# Fitting a minibinder to an aromatic patch on a leucine-rich repeat protein

The site on this target poses a problem of mixed chemistry. Large aromatic and aliphatic side chains, which favor burial, lie among polar groups and backbone atoms that need hydrogen-bond partners. A binder has to cover the first kind without stranding the second.

The target is a disease resistance R13L4/SHOC-2-like LRR domain-containing protein from Rotaria, possibly just one domain of it.

Target sequence: MFNSNLNWDGIPTKIKRAIETSLEHLDEHKFILNDTNIEFIDDYCWDLITCHLKQLLYMNMAHNKLKNLPSHISNLIHLKTLNLTNNHLEKLPPAIISLSHLRILKLGHNHLCSLPRSFGSLKSLEILDLTGNDLHEDSLTNDFFQLSNIYWM

Starting design, a 71-residue minibinder: MSRLERMIERLRELAETIPPTKGGFLALLPYHHAILEFAEKDPASRGEPAEVFEEGRRLFREFIERYRAAQ

Co-folded model of the target and the binder:
């Protein structure tokens, strides 16, 4: 339940609805904001998401126009699935490696040219989609192949 | 042999010939992705035996083992 102290003014309607839906169904631990043409989620919106939805297991923001993913993502420590397919991401925040329970990371069809240092420390990762990016040999960290649980179902 | 099984066999052939390097891994990515897309979209492949999907995972793990051995 959102606190009446929270200022909803200026929050894009699509983001507000996604947060409200997640709060109404907290036992599902999901945040869904795909296919909404969002180019930007400001720090206030991220603070709302990471503060009030700390128990999220599943986050789908696929098919948007996001250019970055801020370090706030590391506050979602229980996250198991993160879908960012078909966005405009150029890099990932180093903080993403803190998501130690992450099993599924979909990053297909972005503009990634590198991965964060220590990316291989995502030991729980089982599905990693990196297709349709701008990766090359220098984009992979030295420890990348410690991801021994990776498979494409 | 199903279409999915043929795609995995093609991946096996490529993985055996491609050098076990970071560049080799990146060259295999489109083939891994194509298998996933096909399995998700093709109704005939739904309910495919777990052994077919496990074979794809085994090939990937074997590539990683070859990569590690070459370091």

All structures and outcomes here are computed, with each change in binding reflecting how a structure prediction model rates the variant's interface.

The binder starts with its second and third helices against a stretch of the target that includes L140, F144, F145, Y151 and W152. Below, residues numbered above 100 are the target's and the rest are the binder's. Each step mutates the best design so far and is compared with it.

## Step 1

What do K22L and L29V do to the starting design?

Result: They are predicted to weaken binding and are not kept. On helix 2, K22 lies along the target's E137, L140 and F145 and hydrogen-bonds to N142 and the L140 backbone, while L29 only grazes the target. Leucine cannot make the lysine's hydrogen bonds, a possible cost, though the variant has no reliable placement to check.

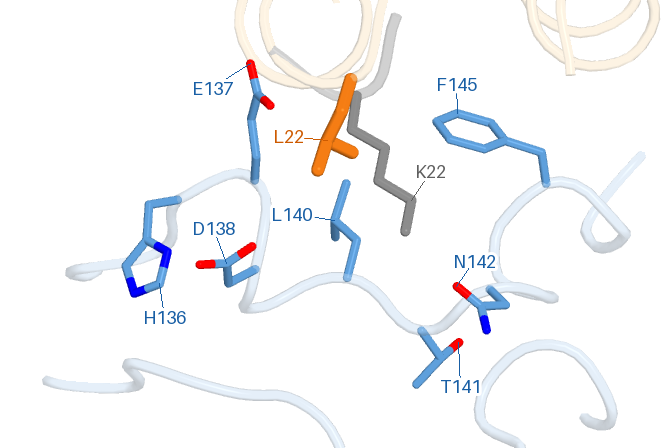
K22L, laid onto the earlier design's pose near target E137, L140, N142 and F145, with the old side chain gray, the new one orange and target residues blue. Dashes in these pictures mark polar contacts in a single prediction; the text follows the consensus of the predictions, so the two can differ.

## Step 2

How do K22M, F53T and Y67W fare together?

Result: The variant ranks lower and is dropped. Methionine approximates the reach of K22 but lacks its charged tip. On helix 3, tryptophan enlarges the ring that meets target F145, and F53 has no steady contact to lose. The model cannot settle on a binding mode, leaving the cause open.

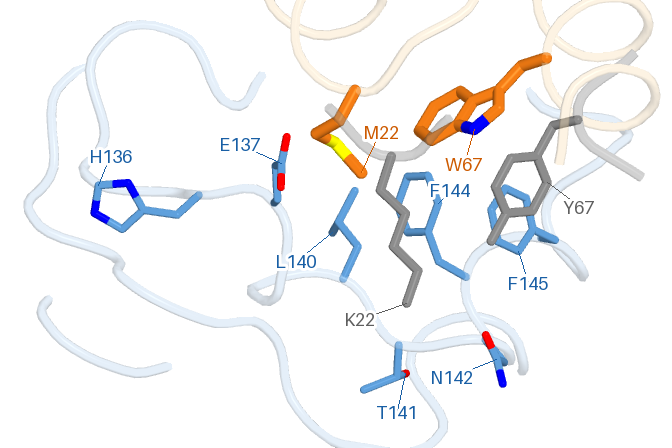
K22M and Y67W near target E137, L140, N142 and F145.

## Step 3

What follows from F25M, I64V and R68T?

Result: Predicted binding is weaker, so the starting design stays. F25 on helix 2 nestles against target F144, F145 and W152. From helix 3, I64 touches F145 and R68 hydrogen-bonds to its backbone. Removing a ring and shortening both other side chains plausibly uncovers this aromatic patch, although the new geometry is uncertain.

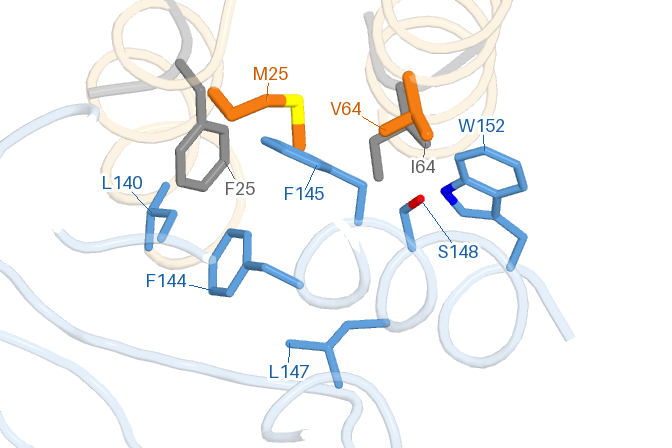
F25M and I64V beside target F144, F145 and W152.

## Step 4

What happens with K22Q and Y67F?

Result: This pair ranks lower and is set aside. Glutamine can hydrogen-bond, but it is shorter than K22 and offers no positive charge near target E137. Phenylalanine keeps the ring that meets F145 and loses the hydroxyl. With no dependable pose, their effects cannot be separated.

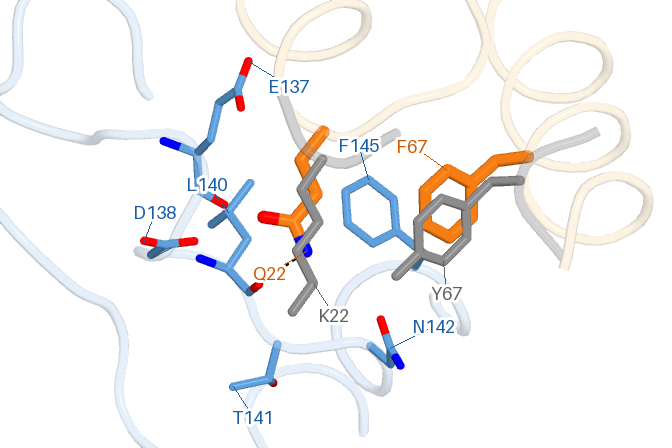
K22Q and Y67F near target E137, L140, N142 and F145.

## Step 5

How does the design respond to L26F and I64L?

Result: Binding is predicted to weaken, and neither is kept. L26 on helix 2 fits against target L135, H136 and L140, and I64 against F145. Both replacements remain hydrophobic, so shape may be the issue, but the complex is too uncertain to show a clash.

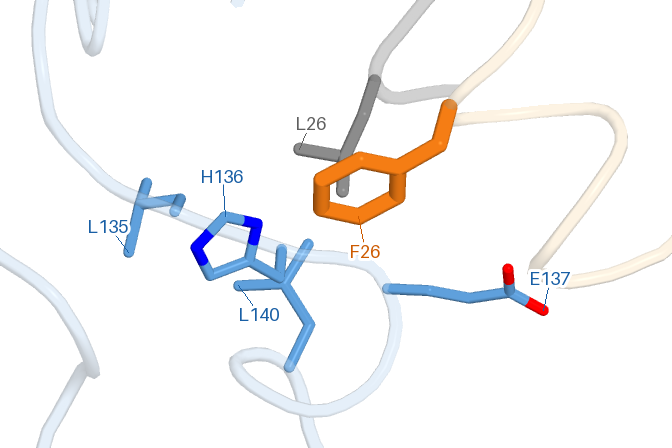
L26F beside target L135, H136 and L140.

## Step 6

What is the effect of L26N and R57Q?

Result: The starting design still ranks higher. Asparagine puts a polar amide where L26 meets the target's leucines, and glutamine shortens the helix 3 side chain resting on target Y151. Either could cost nonpolar contact, though no trustworthy pose emerges.

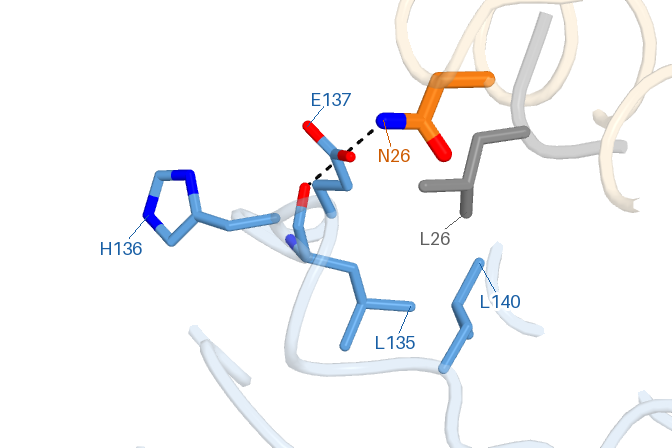
L26N beside target L135, H136 and L140.

## Step 7

What do F25L, L29M and F53L change?

Result: Predicted binding is weaker, and the variant is discarded. Of these binder residues, only F25 has substantial target contact, with F144, F145 and W152. Leucine may cover those rings less well than a flat phenyl group, but the model cannot place this variant with confidence.

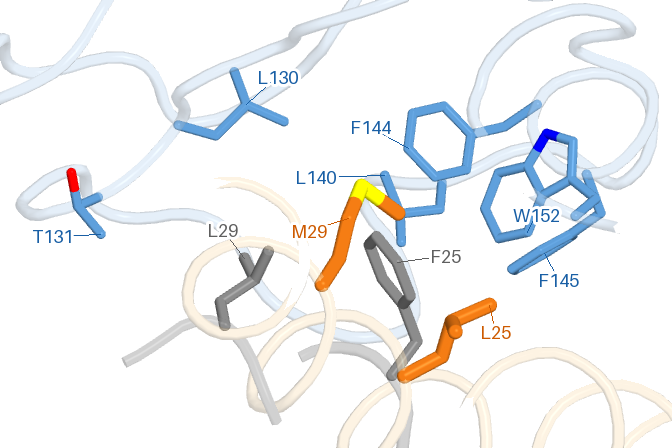
F25L and L29M near target L130, T131, F144, F145 and W152.

## Step 8

How do L29I, E54P and R57K fare?

Result: They are predicted to strengthen binding and become part of the best design so far. Where L29 only brushed the target, I29 sits against L130 and T131. K57 keeps the arginine's contact with Y151, and position 54 on helix 3 has no steady contact before or after.

Elsewhere, binder H33 gains a hydrogen bond to target D129, E40 a salt bridge with K106, and P49 contact with I127. This broader interface may explain the gain, which cannot be assigned to one mutation.

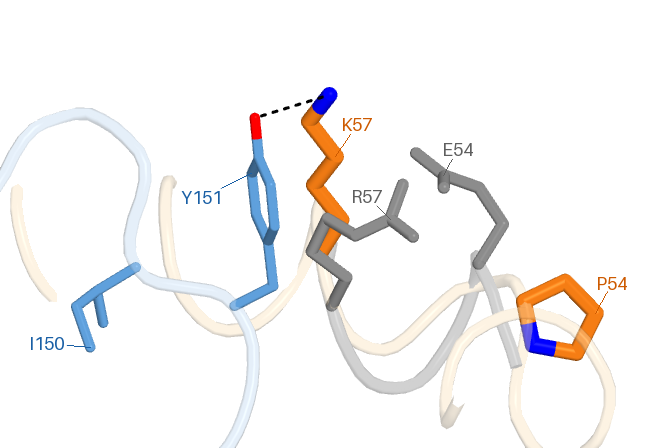
R57K and E54P near target I150 and Y151.

## Step 9

What happens with I29L and P30A?

Result: Predicted binding is much stronger, and both are carried forward. The pose shifts, and position 29 trades target L130 and T131 for W152. Binder F25 regains W152, K57 reaches I150, and R61 hydrogen-bonds to N149. The H33 and E40 bonds from step 8 disappear, as does the hydrogen bond from the binder's G23 backbone to target E137.

Neither P30 nor A30 steadily touches the target. Alanine restores a backbone NH and may let helix 2 settle differently, but that is an inference, since the two mutations come together.

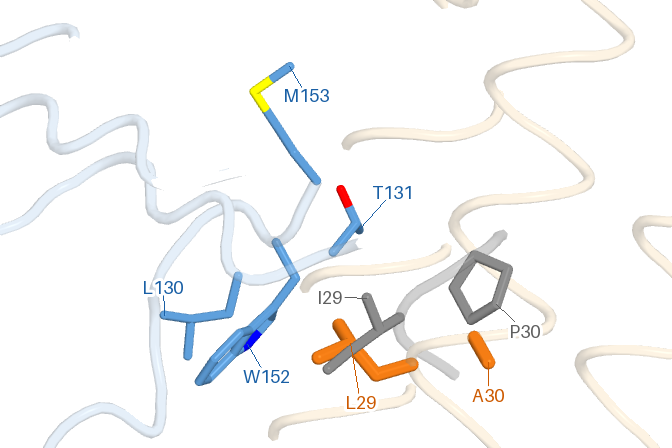
I29L and P30A near target L130, T131, W152 and M153.

## Step 10

What do F25W and R68Q do?

Result: The variant ranks far lower and is dropped. W25 keeps target F144, F145 and W152 and adds L140, and the G23 hydrogen bond returns. Q68, however, loses the arginine's hydrogen bond to the F145 backbone and scarcely reaches that residue. The lost bond or an oversized ring could be responsible.

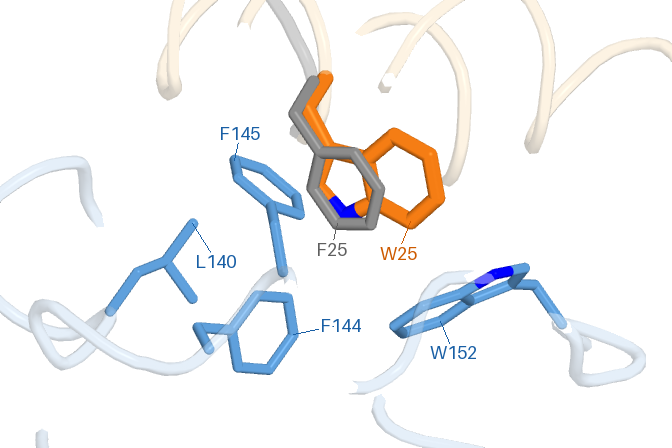
F25W among target L140, F144, F145 and W152.

## Step 11

How do L26R, K57W and R61N fare?

Result: Predicted binding is much weaker, so none is kept. Arginine brings charge to the largely nonpolar seat of L26. On helix 3, tryptophan replaces a flexible lysine lying along target N149, I150 and Y151, and asparagine may be too short for R61's hydrogen bond to N149. These remain guesses, since the binder's placement is unresolved.

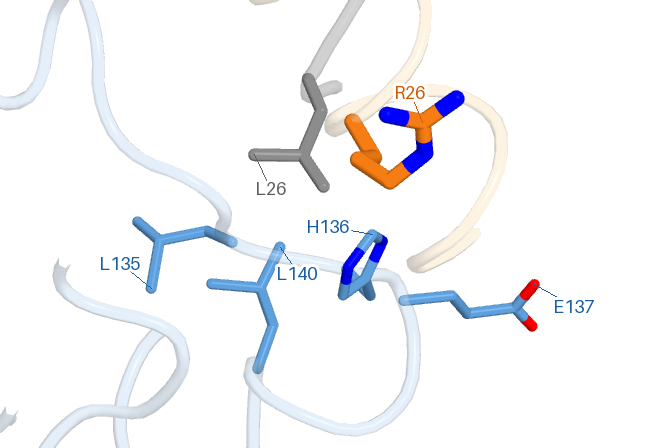
L26R beside target L135, H136, E137 and L140.

## Step 12

What follows from F53M and I64Y?

Result: They are predicted to weaken binding and are left behind. F53 now touches target Y151 and M153, whereas M53 keeps only Y151. Y64 meets F145 and S148 as isoleucine does, but binder R68 loses its hydrogen bond to the F145 backbone. These losses may outweigh the gains of K22 with N142 and H32 with W152.

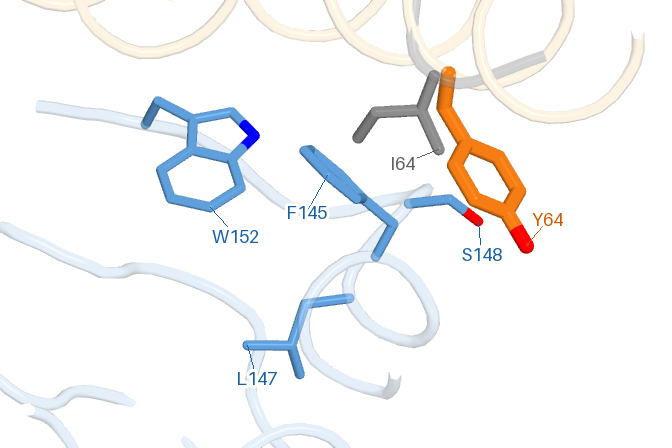
I64Y near target F145, L147 and S148.

## Step 13

What is the effect of F25Y, K57R and I64R?

Result: The design ranks far lower and is discarded. Arginine at 57 restores the starting residue. The other mutations bring a hydroxyl and a charge to positions touching target F145, where burying polar groups could be costly. No convincing pose is available to confirm this.

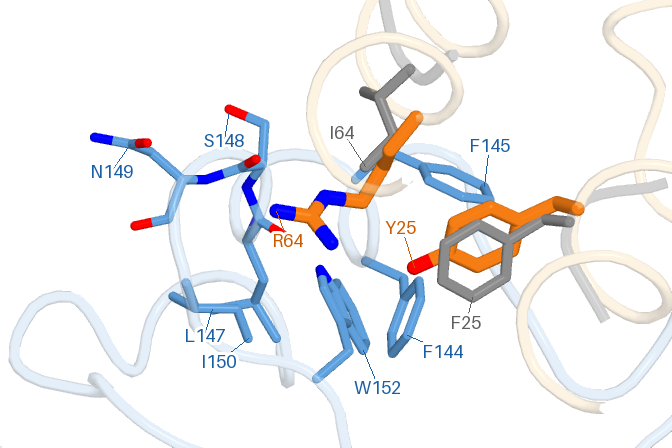
F25Y and I64R, laid onto the earlier design's pose near target F144, F145, S148 and W152.

## Step 14

What do G23A, H32M and Q71L change?

Result: Binding is predicted to be much weaker, and the best design so far stands. On helix 2, A23 presses more closely on target E137, while M32 skims W152 and loses the histidine's faint contact with M153. The terminal L71 meets N142 more fully, and F25 gains L140. These contacts do not explain the drop.

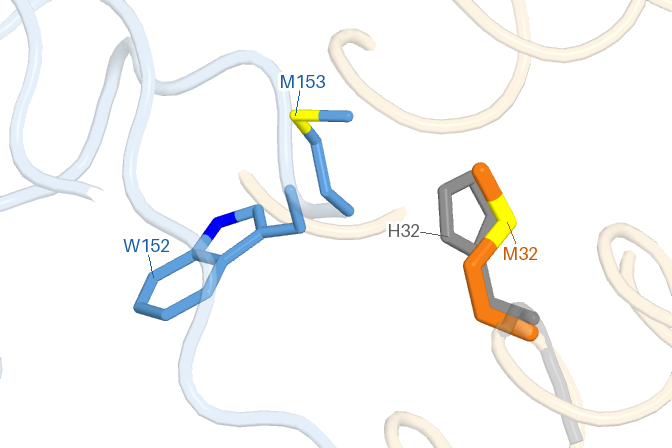
H32M near target W152 and M153.

## Step 15

How does the design respond to K22F and F60A?

Result: Predicted binding falls sharply, and both are rejected. Phenylalanine cannot supply K22's hydrogen bond to the target's L140 backbone, and alanine removes the helix 3 ring that rests on W152. Either loss could matter, but the model finds no clear way to dock the variant.

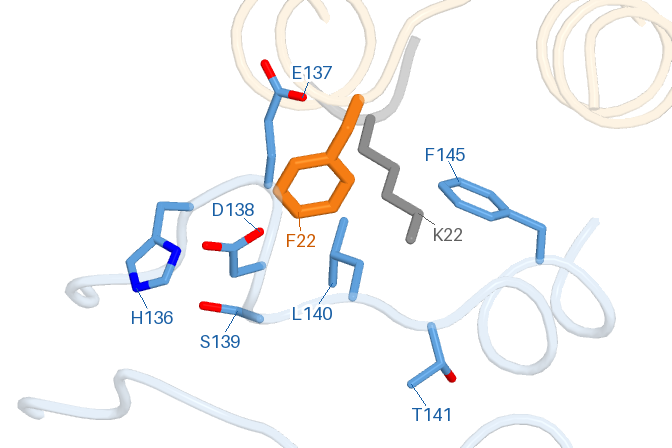
K22F, laid onto the earlier design's pose near target E137, L140 and F145.

## Step 16

What happens with L26V and I64V?

Result: The pair ranks lower and is not kept. V26 retains target H136 but loses L135 and L140, while V64 still meets F145 and S148. Binder R61 also loses its hydrogen bond to N149, though K22 gains N142 and H32 gains W152. Valine at 26 appears too short to span the patch that leucine covers.

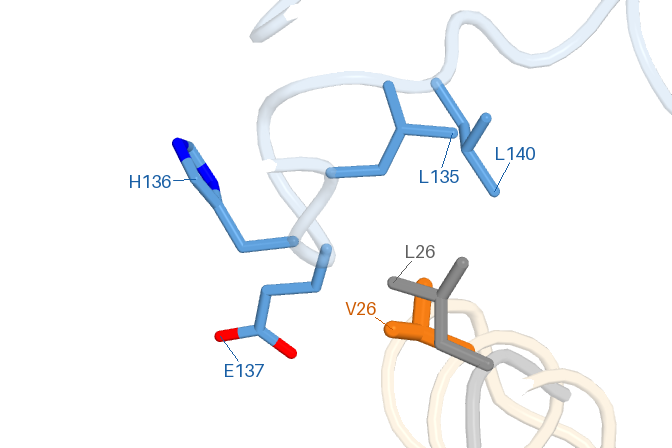
L26V beside target L135, H136 and L140.

## Step 17

How do K22R and K57R fare?

Result: Predicted binding is weaker, so both lysines stay. R22 keeps the lysine's contacts, adds target T141 and hydrogen-bonds to N142. R57 hydrogen-bonds to the side chain and backbone of N149 but leaves Y151. That loss may matter, yet the contacts alone do not account for the outcome.

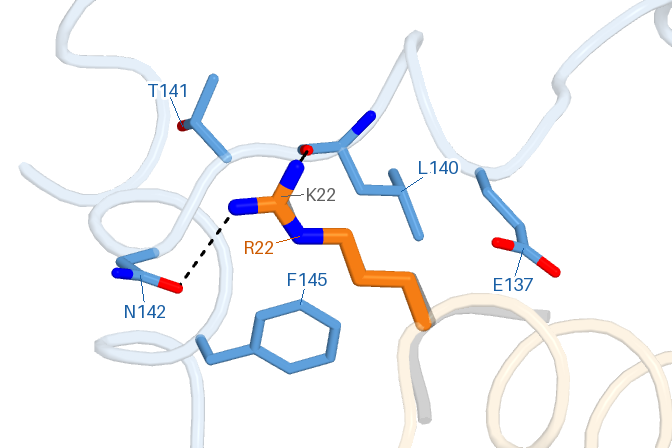
K22R near target E137, L140, T141, N142 and F145.

## Step 18

What do P54E and Y67F do?

Result: They are predicted to strengthen binding, and both are kept. P54 only grazes target Y151, whereas E54 lies against it and forms a hydrogen bond. Removing proline may also steady helix 3. F67 gives up the tyrosine's hydrogen bond to N142 but rests against both N142 and F145. Y67F also appears in the lower-ranking step 4, so its own contribution is unknown.

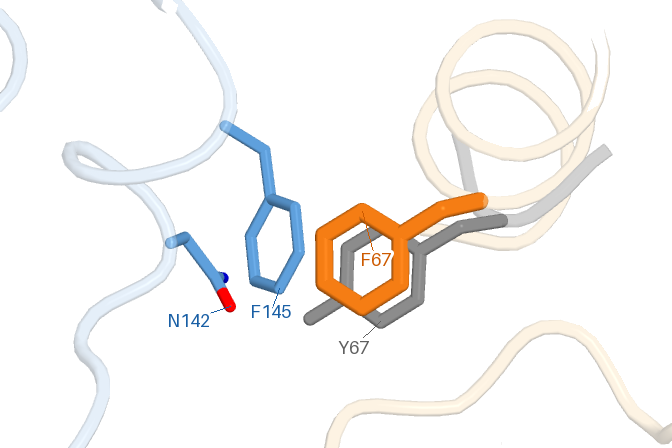
Y67F beside target N142 and F145.

## What this target wants from a binder

The step 18 design is the best overall. It ranks far above the start, has a confidently predicted interface, and differs only by P30A, R57K and Y67F.

Final design: MSRLERMIERLRELAETIPPTKGGFLALLAYHHAILEFAEKDPASRGEPAEVFEEGKRLFREFIERFRAAQ

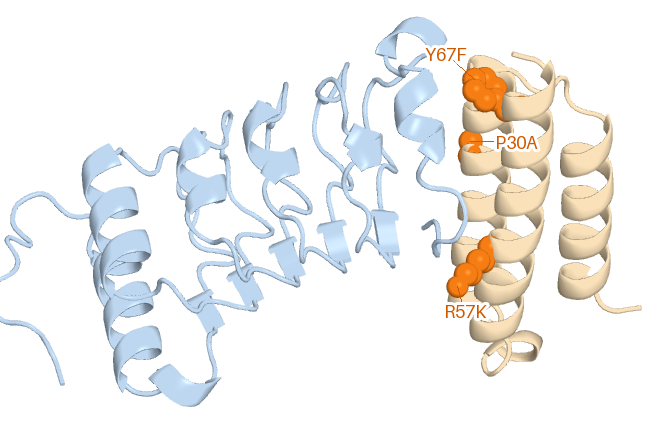
The final complex, with the target pale blue, the binder pale orange and side chains that differ from the start as orange spheres.

Every step combines mutations, so preferences at single positions are inferences. The predictions favor close nonpolar cover of the target's F144, F145 and W152, supplied by binder F25, L29, F60, I64 and F67. They also favor leucine at 26 against L135, H136 and L140, and F53 and L36 beside M153, with alanine at 30 in helix 2.

Around this core, they favor long side chains with polar tips. Binder K22 and R68 hydrogen-bond to the target backbone at L140 and F145, R61 to N149 and E54 to Y151, while K57 lies along N149 to Y151.

The predictions argue against replacing K22, even with arginine, against resizing or adding polarity at 25, 26 and 64, and against shortening R68. They also discourage chasing extra contacts for their own sake, since several variants add them and still rank lower.